Engineer: The target is tRNA-specific adenosine deaminase from Parcubacteria group bacterium ADurb.Bin216.

Target sequence: MSKDLWFYSIALAVSKQSKCLSRQIGAILVRDDSVIAQGYNGPARGIPHCDTRHIIDPHLYNTNMVFSGVRCPRHDLGFNSGEGLHLCIAAHAERNCIANAARNGVCTLNTTMYLTCEVPCKDCLSEIINAGITELVVTSKDGYDSMGEFILSHSDLVVRVYGDKL

Starting minibinder: NEYDLDEDLLKLFRRGQREARASSVKSIKNQLINIENFARRYQRARRDPDYDPREVARLRKYLRQGIRILLARVEEARRQ

Modelled complex:
Amino acid sequence: MSKDLWFYSIALAVSKQSKCLSRQIGAILVRDDSVIAQGYNGPARGIPHCDTRHIIDPHLYNTNMVFSGVRCPRHDLGFNSGEGLHLCIAAHAERNCIANAARNGVCTLNTTMYLTCEVPCKDCLSEIINAGITELVVTSKDGYDSMGEFILSHSDLVVRVYGDKL
Amino acid sequence: NEYDLDEDLLKLFRRGQREARASSVKSIKNQLINIENFARRYQRARRDPDYDPREVARLRKYLRQGIRILLARVEEARRQ
Repeated sequence: MSKDLWFYSIALAVSKQSKCLSRQIGAILVRDDSVIAQGYNGPARGIPHCDTRHIIDPHLYNTNMVFSGVRCPRHDLGFNSGEGLHLCIAAHAERNCIANAARNGVCTLNTTMYLTCEVPCKDCLSEIINAGITELVVTSKDGYDSMGEFILSHSDLVVRVYGDKL
Repeated sequence: NEYDLDEDLLKLFRRGQREARASSVKSIKNQLINIENFARRYQRARRDPDYDPREVARLRKYLRQGIRILLARVEEARRQ
């Protein structure tokens, strides 16, 4: 098994902890072939997940909708993928991975981040760069935005796609 | 008690059901449906031996809170 496939399988296992009803995304940090931090997308610790928050979050219960509890509230409200993100309460897997490293006292300098998704948004890219992560492995570079492209063109961060078919 | 709720929570839940069902306001009726679906989720979580007990306690807290929000909305609607 290649290193890329091996680390993807670990990041994928991490993603299965996500309770997001839209996408389950996992991230790991690796240094010297050891996993040193992990994160998956979801709301901050103690904050209700989307299968539960619709009965207590006024941003949802004031919409007067019946929520399925099994689909993302944005989808229940009729938003397409990537729309209605102002109603999303989840932090991204990339950012949660970095925050988990920080809370555990783990240095993030000169590491590789493995993701189970495509190129992150500009906000996540900026945090990855500021954390001193030097390599980012993603499932695809397709469709990543022009602001992210600008940020990457001025950074030493290496962004690459997994070498094996997943 | 089709939701298998403990006695204290059941009393509050039944009050929420009675008052919301008596309301003519569609959004209040929809909120009751959401709460009833959540009560089934709480029941399933209690019956799953692998479910984290801290998460079960959190679900009970949210169900109670949701019922209280529903009752507050019924009261607000009466005053309008």

Analyst: Every structure and outcome here is predicted by a model, and none is measured.

Engineer: What does R41Q do in the opening round?

Analyst: Computed binding stays about level. The binder's Arg41, on helix 2, forms a salt bridge with the target's Asp51, whereas neutral glutamine only grazes Asp51 and Thr52. That bridge seems dispensable here, and the starting design remains the current lead.

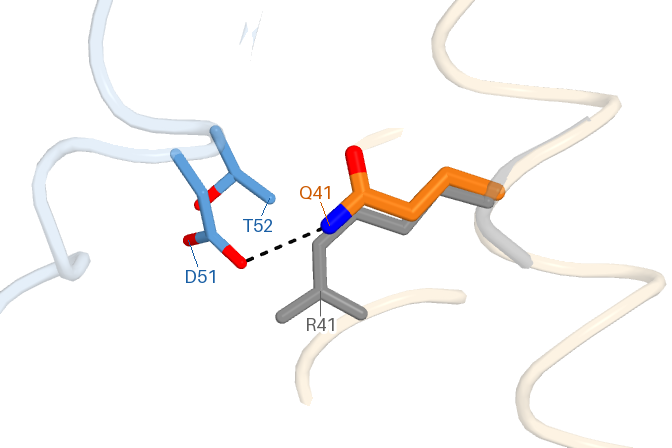
R41Q beside the target's Asp51 and Thr52, with the old side chain gray, the new one orange and target residues blue. Here and below, any dashes link polar atoms that lie close in one sampled model; the text goes by what most predictions agree on, which may be fewer bonds.

Engineer: How about L63D?

Analyst: It is predicted to diminish binding sharply. The binder's Leu63, on helix 3, only brushes the target's Ile55, and aspartate makes no lasting contact. So small a loss hardly explains the drop. Perhaps leucine supports the binder's own core, where a charge would be costly.

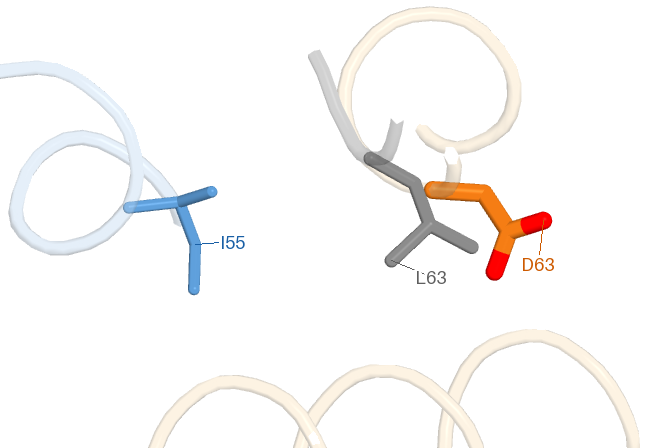
L63D with the target's Ile55.

Engineer: And Y62D/R73Q, both on helix 3?

Analyst: The modelled interface holds roughly steady, so neither is kept. The binder's Tyr62 hydrogen-bonds to the target's Gly46 backbone and rests on Pro48 and Ile56. Aspartate keeps Ile56 and bonds to Thr52 instead. The binder's Gln73 still touches the target's Tyr61 but lacks arginine's hydrogen bonds to that residue's backbone and to Asn64. Gains and losses may cancel.

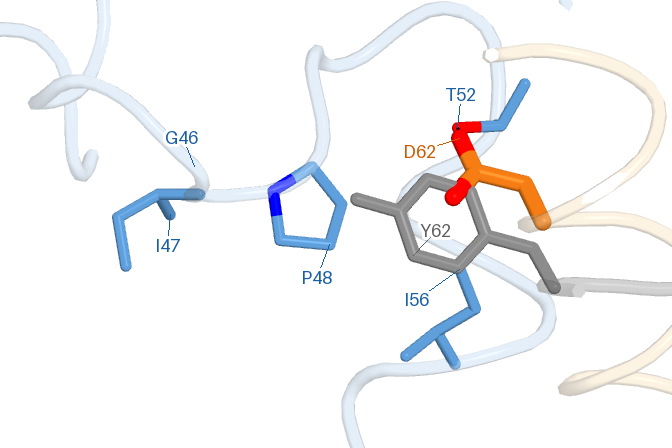
Y62D among the target's Gly46, Pro48, Thr52 and Ile56.

Engineer: What happens with S27D/G66E?

Analyst: Computed binding falls steeply, and the binder has no reliable placement. Its Ser27, on helix 2, had rested against the target's Asn64, while its Gly66, on helix 3, lay just within reach of Ile55 and Ile56. Glutamate could force bulk and charge against those hydrophobic residues, though either swap may be responsible.

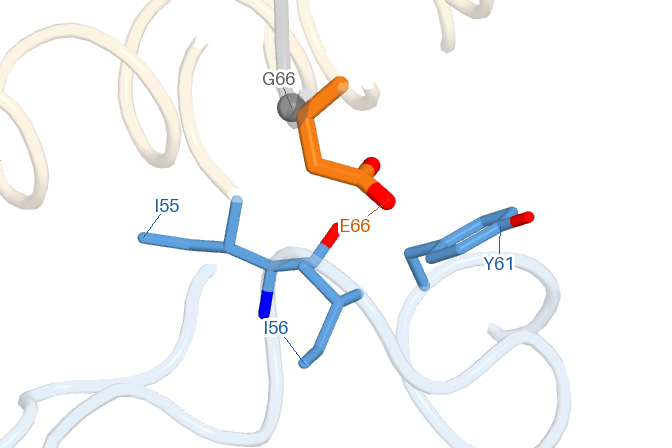
G66E near the target's Ile55, Ile56 and Tyr61.

Engineer: Then what about the hydrophobic pair Q65V/G66L?

Analyst: The modelled interface deteriorates badly, again leaving the binding position uncertain. The binder's Gln65 had leaned on the target's Ile56, and valine is both shorter and less suited to a helix. Still, an uncharged replacement for the binder's Gly66 fares no better, hinting that space is the problem.

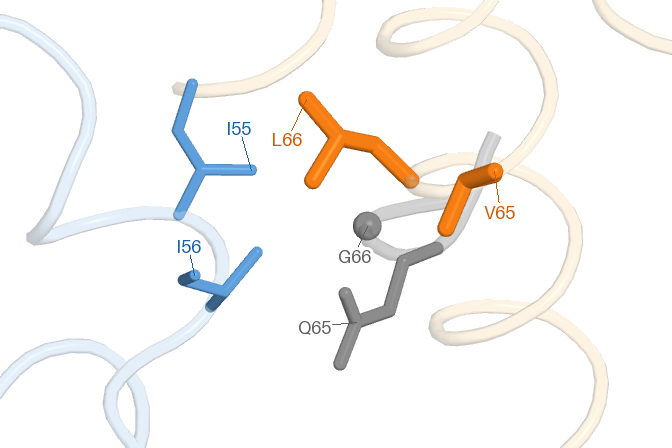
Q65V/G66L beside the target's Ile55 and Ile56.

Engineer: What does Y62T do alone?

Analyst: Predicted binding barely moves, and the current lead stands. Threonine gives up the target's Gly46 and Pro48 but sits against Ile55 and Ile56, while the binder's Gln31 gains a hydrogen bond to that Ile55 backbone. The aromatic ring appears optional.

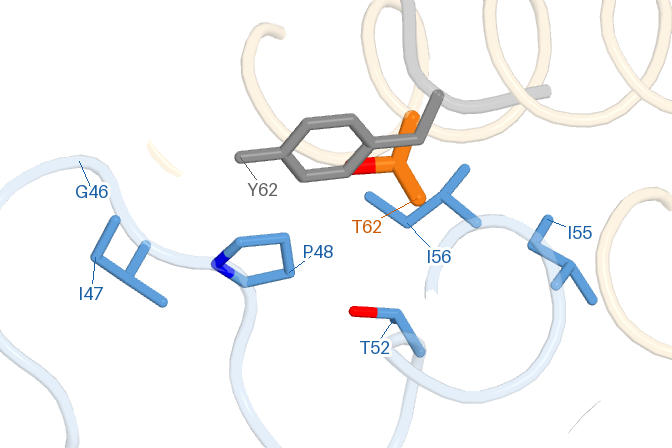
Y62T with the target's Gly46, Pro48, Ile55 and Ile56.

Engineer: How does I69A fare?

Analyst: Computed binding goes down. The binder's Ile69, on helix 3, spans the target's Ile56 and Tyr61, while alanine reaches only Tyr61. New contacts with the target's Asn62 and Asn64 do not compensate, suggesting this patch needs a sizeable hydrophobic side chain.

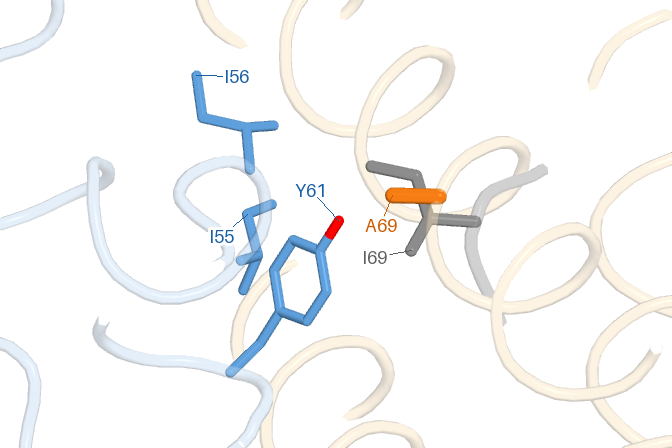
I69A with the target's Ile55, Ile56 and Tyr61.

Engineer: And Q31H, on helix 2?

Analyst: This swap is predicted to boost binding and joins the current lead. The binder's Gln31 scarcely meets the target's Ile55 and Tyr61. Histidine lies against both and hydrogen-bonds to the Ile55 backbone. Glutamine made that bond in earlier rounds without an overall gain, so the ring's packing is plausibly what helps.

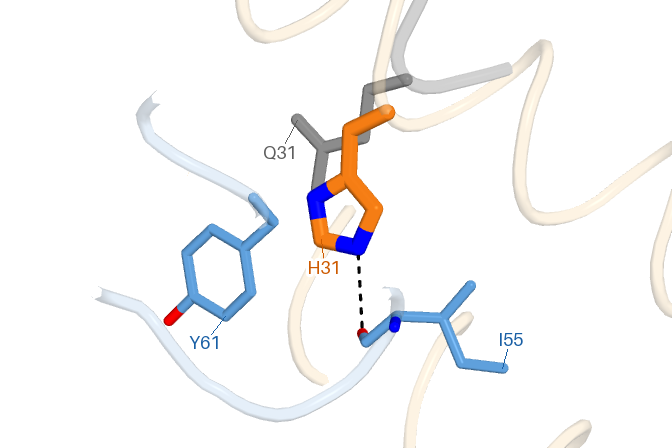
Q31H beside the target's Ile55 and Tyr61.

Engineer: What does I35K/Q65E do on top of that?

Analyst: Computed binding plunges, with no dependable arrangement of the complex. The binder's Ile35, on helix 2, had packed against the target's Ile55, and its Gln65 against Ile56. Both swaps bring charge to a hydrophobic patch, and this round cannot separate their effects.

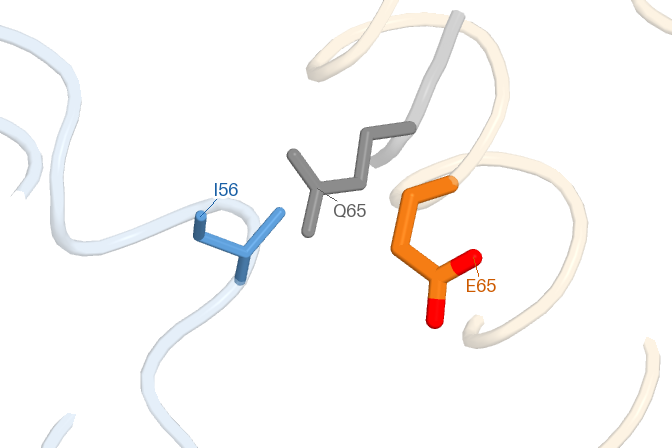
Q65E beside the target's Ile56.

Engineer: What about R41N/R58S?

Analyst: The modelled interface deteriorates. In the current lead, the binder's Arg41 and Arg58, the latter on helix 3, both form salt bridges with the target's Asp51. Neither short, neutral replacement keeps a stable contact. Although Arg58 sits near the target's like-charged Lys19, removing both arginines leaves Asp51 without those partners, which may explain the loss.

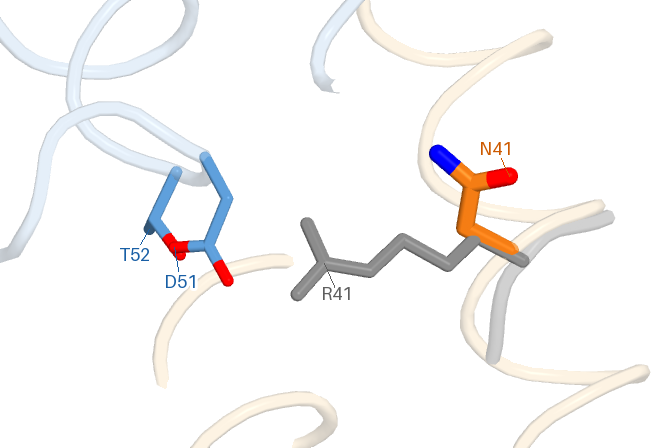
R41N with the target's Asp51 and Thr52.

Engineer: How does S27N/Y62F turn out?

Analyst: The pair is predicted to diminish binding. The binder's Asn27 keeps serine's backbone hydrogen bond to the target's Asn64 and adds a bond to the Asn62 backbone. Phenylalanine covers the target's Pro48, Thr52 and Ile56 just as tyrosine does. These contacts do not account for the decline.

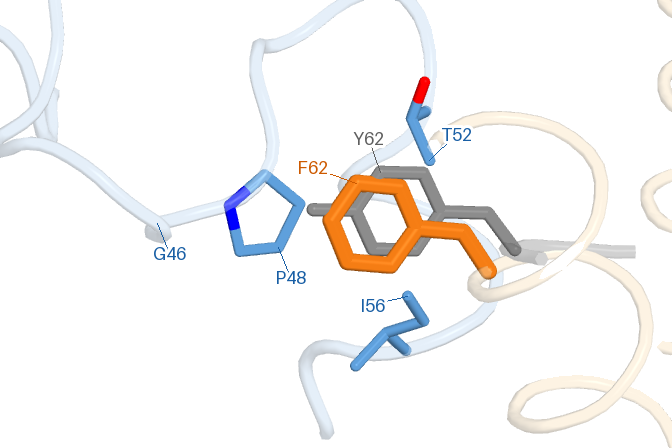
Y62F among the target's Gly46, Pro48, Thr52 and Ile56.

Engineer: And Y62Q/G66I?

Analyst: Computed binding drops drastically, and no convincing placement emerges. The binder loses tyrosine's ring over the target's Pro48, Thr52 and Ile56, but smaller residues were tolerated there before. Crowding of the target's Ile55 and Ile56 is the likelier cause, since every replacement of the binder's Gly66 has accompanied a collapse, albeit always with a second swap.

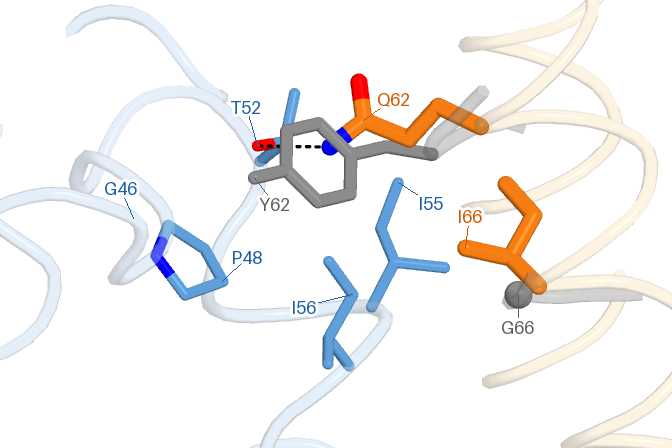
Y62Q/G66I with the target's Pro48, Thr52, Ile55 and Ile56.

Engineer: What comes of K26D/N34V, on helix 2?

Analyst: Computed binding goes down. The binder's Asn34 hydrogen-bonds to the backbone of the target's Met65 and Phe67. Valine still touches the target's His54 and Val66, but its side chain cannot make those bonds. The binder's Asp26 also nearly loses lysine's contact with the target's Asn64, and its His31 and Ile35 slip off Ile55. Either swap could contribute.

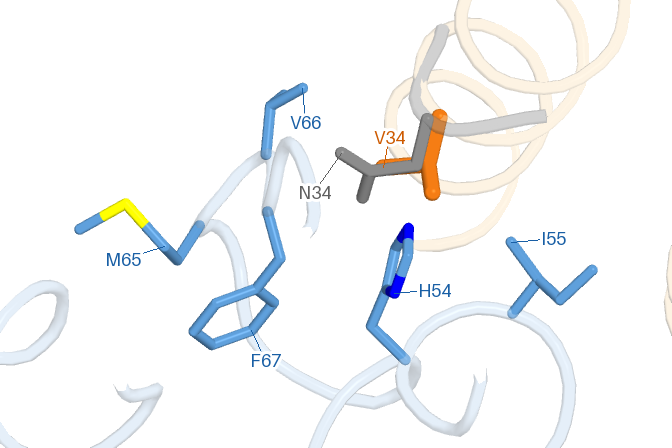
N34V with the target's His54, Met65, Val66 and Phe67.

Engineer: How about S27L/F38V, on the same helix?

Analyst: The modelled interface improves, and both swaps enter the current lead. The binder's Leu27 trades serine's backbone hydrogen bond for packing on the target's Asn62 and Asn64, and its Asn30 gains a bond to that Asn64. Its Val38 keeps phenylalanine's contact with the target's Ile55 but loses Thr52. Broader coverage by leucine or reduced bulk from valine could be helping.

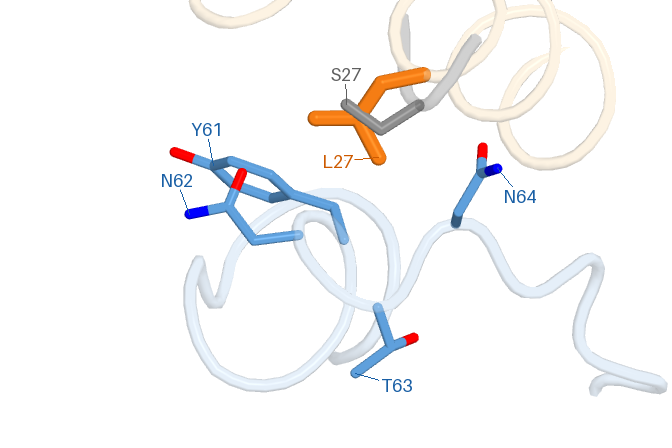
S27L beside the target's Tyr61, Asn62, Thr63 and Asn64.

Engineer: What does Y62D/Q65E do now?

Analyst: Computed binding goes up, so both are carried forward. The binder's Asp62 exchanges tyrosine's contacts with the target's Gly46 and Pro48 for a hydrogen bond to Thr52. It and the binder's Glu65 both rest on the target's Ile56, and the binder's Glu55 now meets the target's Lys19. Neither swap earns the credit alone. Tolerance of Glu65 does point to the binder's Lys35 in the earlier collapse, though the surroundings have changed.

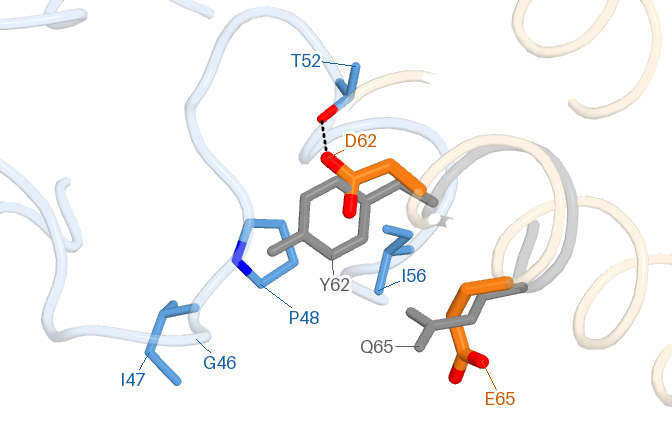
Y62D/Q65E with the target's Gly46, Pro48, Thr52 and Ile56.

Engineer: And V38N/D62Y?

Analyst: That combination is predicted to diminish binding, so the current lead stays. The binder's Asn38 adds hydrogen bonds to the target's Thr52 and His54, and tyrosine regains Gly46 and Pro48. However, the binder's Asp62 bond to the target's Thr52 disappears, as does its Arg41 bridge to Asp51. New hydrogen bonds may not repay the cost of putting a polar group against the target's Ile55.

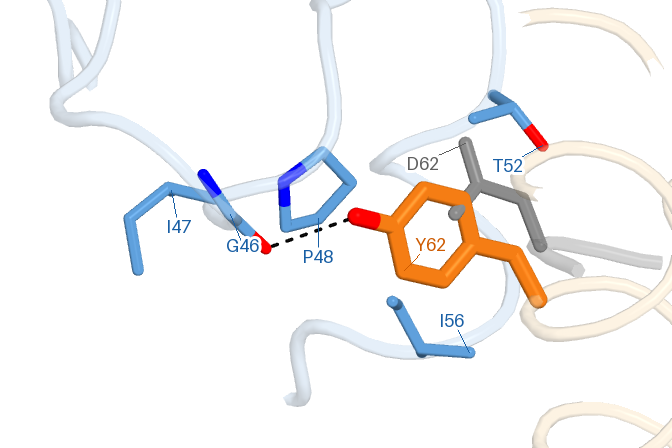
D62Y among the target's Gly46, Pro48, Thr52 and Ile56.

Engineer: Which design comes out best overall?

Analyst: The one carrying S27L/Q31H/F38V/Y62D/Q65E. Its predicted binding is far better than the start's, and its interface is modelled with confidence.

Final sequence: NEYDLDEDLLKLFRRGQREARASSVKLIKNHLINIENVARRYQRARRDPDYDPREVARLRKDLREGIRILLARVEEARRQ

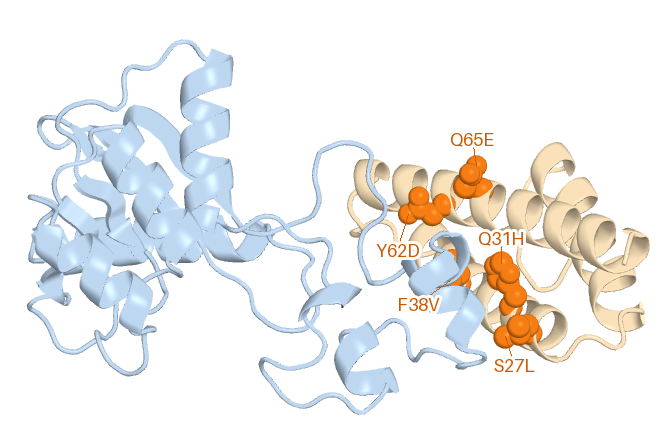
The whole final complex, with the target pale blue, the binder pale orange and side chains that differ from the start as orange spheres.

Engineer: What does this target want from a binder?

Analyst: The predictions favor close, largely hydrophobic packing over the target's Ile55, Ile56 and Tyr61. The binder supplies it through Ile35, Val38 and Ile69, plus His31, whose ring combines packing with a bond to the target's backbone. Along the target's Asn62 to Phe67 stretch, they favor the binder's Leu27 and Ile33 for packing, with Asn30 and Asn34 as amides that hydrogen-bond to the backbone.

Toward the edge, they favor at least one arginine, at binder position 41 or 58, facing the target's Asp51. Binder position 62 accepts varied side chains, and the best design pairs aspartate there, bonded to the target's Thr52, with glutamate at binder position 65.

The predictions argue against charge replacing the binder's Leu63 and against trimming its Ile69. Less certainly, because those swaps came in pairs, they also discourage lysine at binder position 35, loss of the Asn34 amide, and any bulky side chain in place of the binder's Gly66.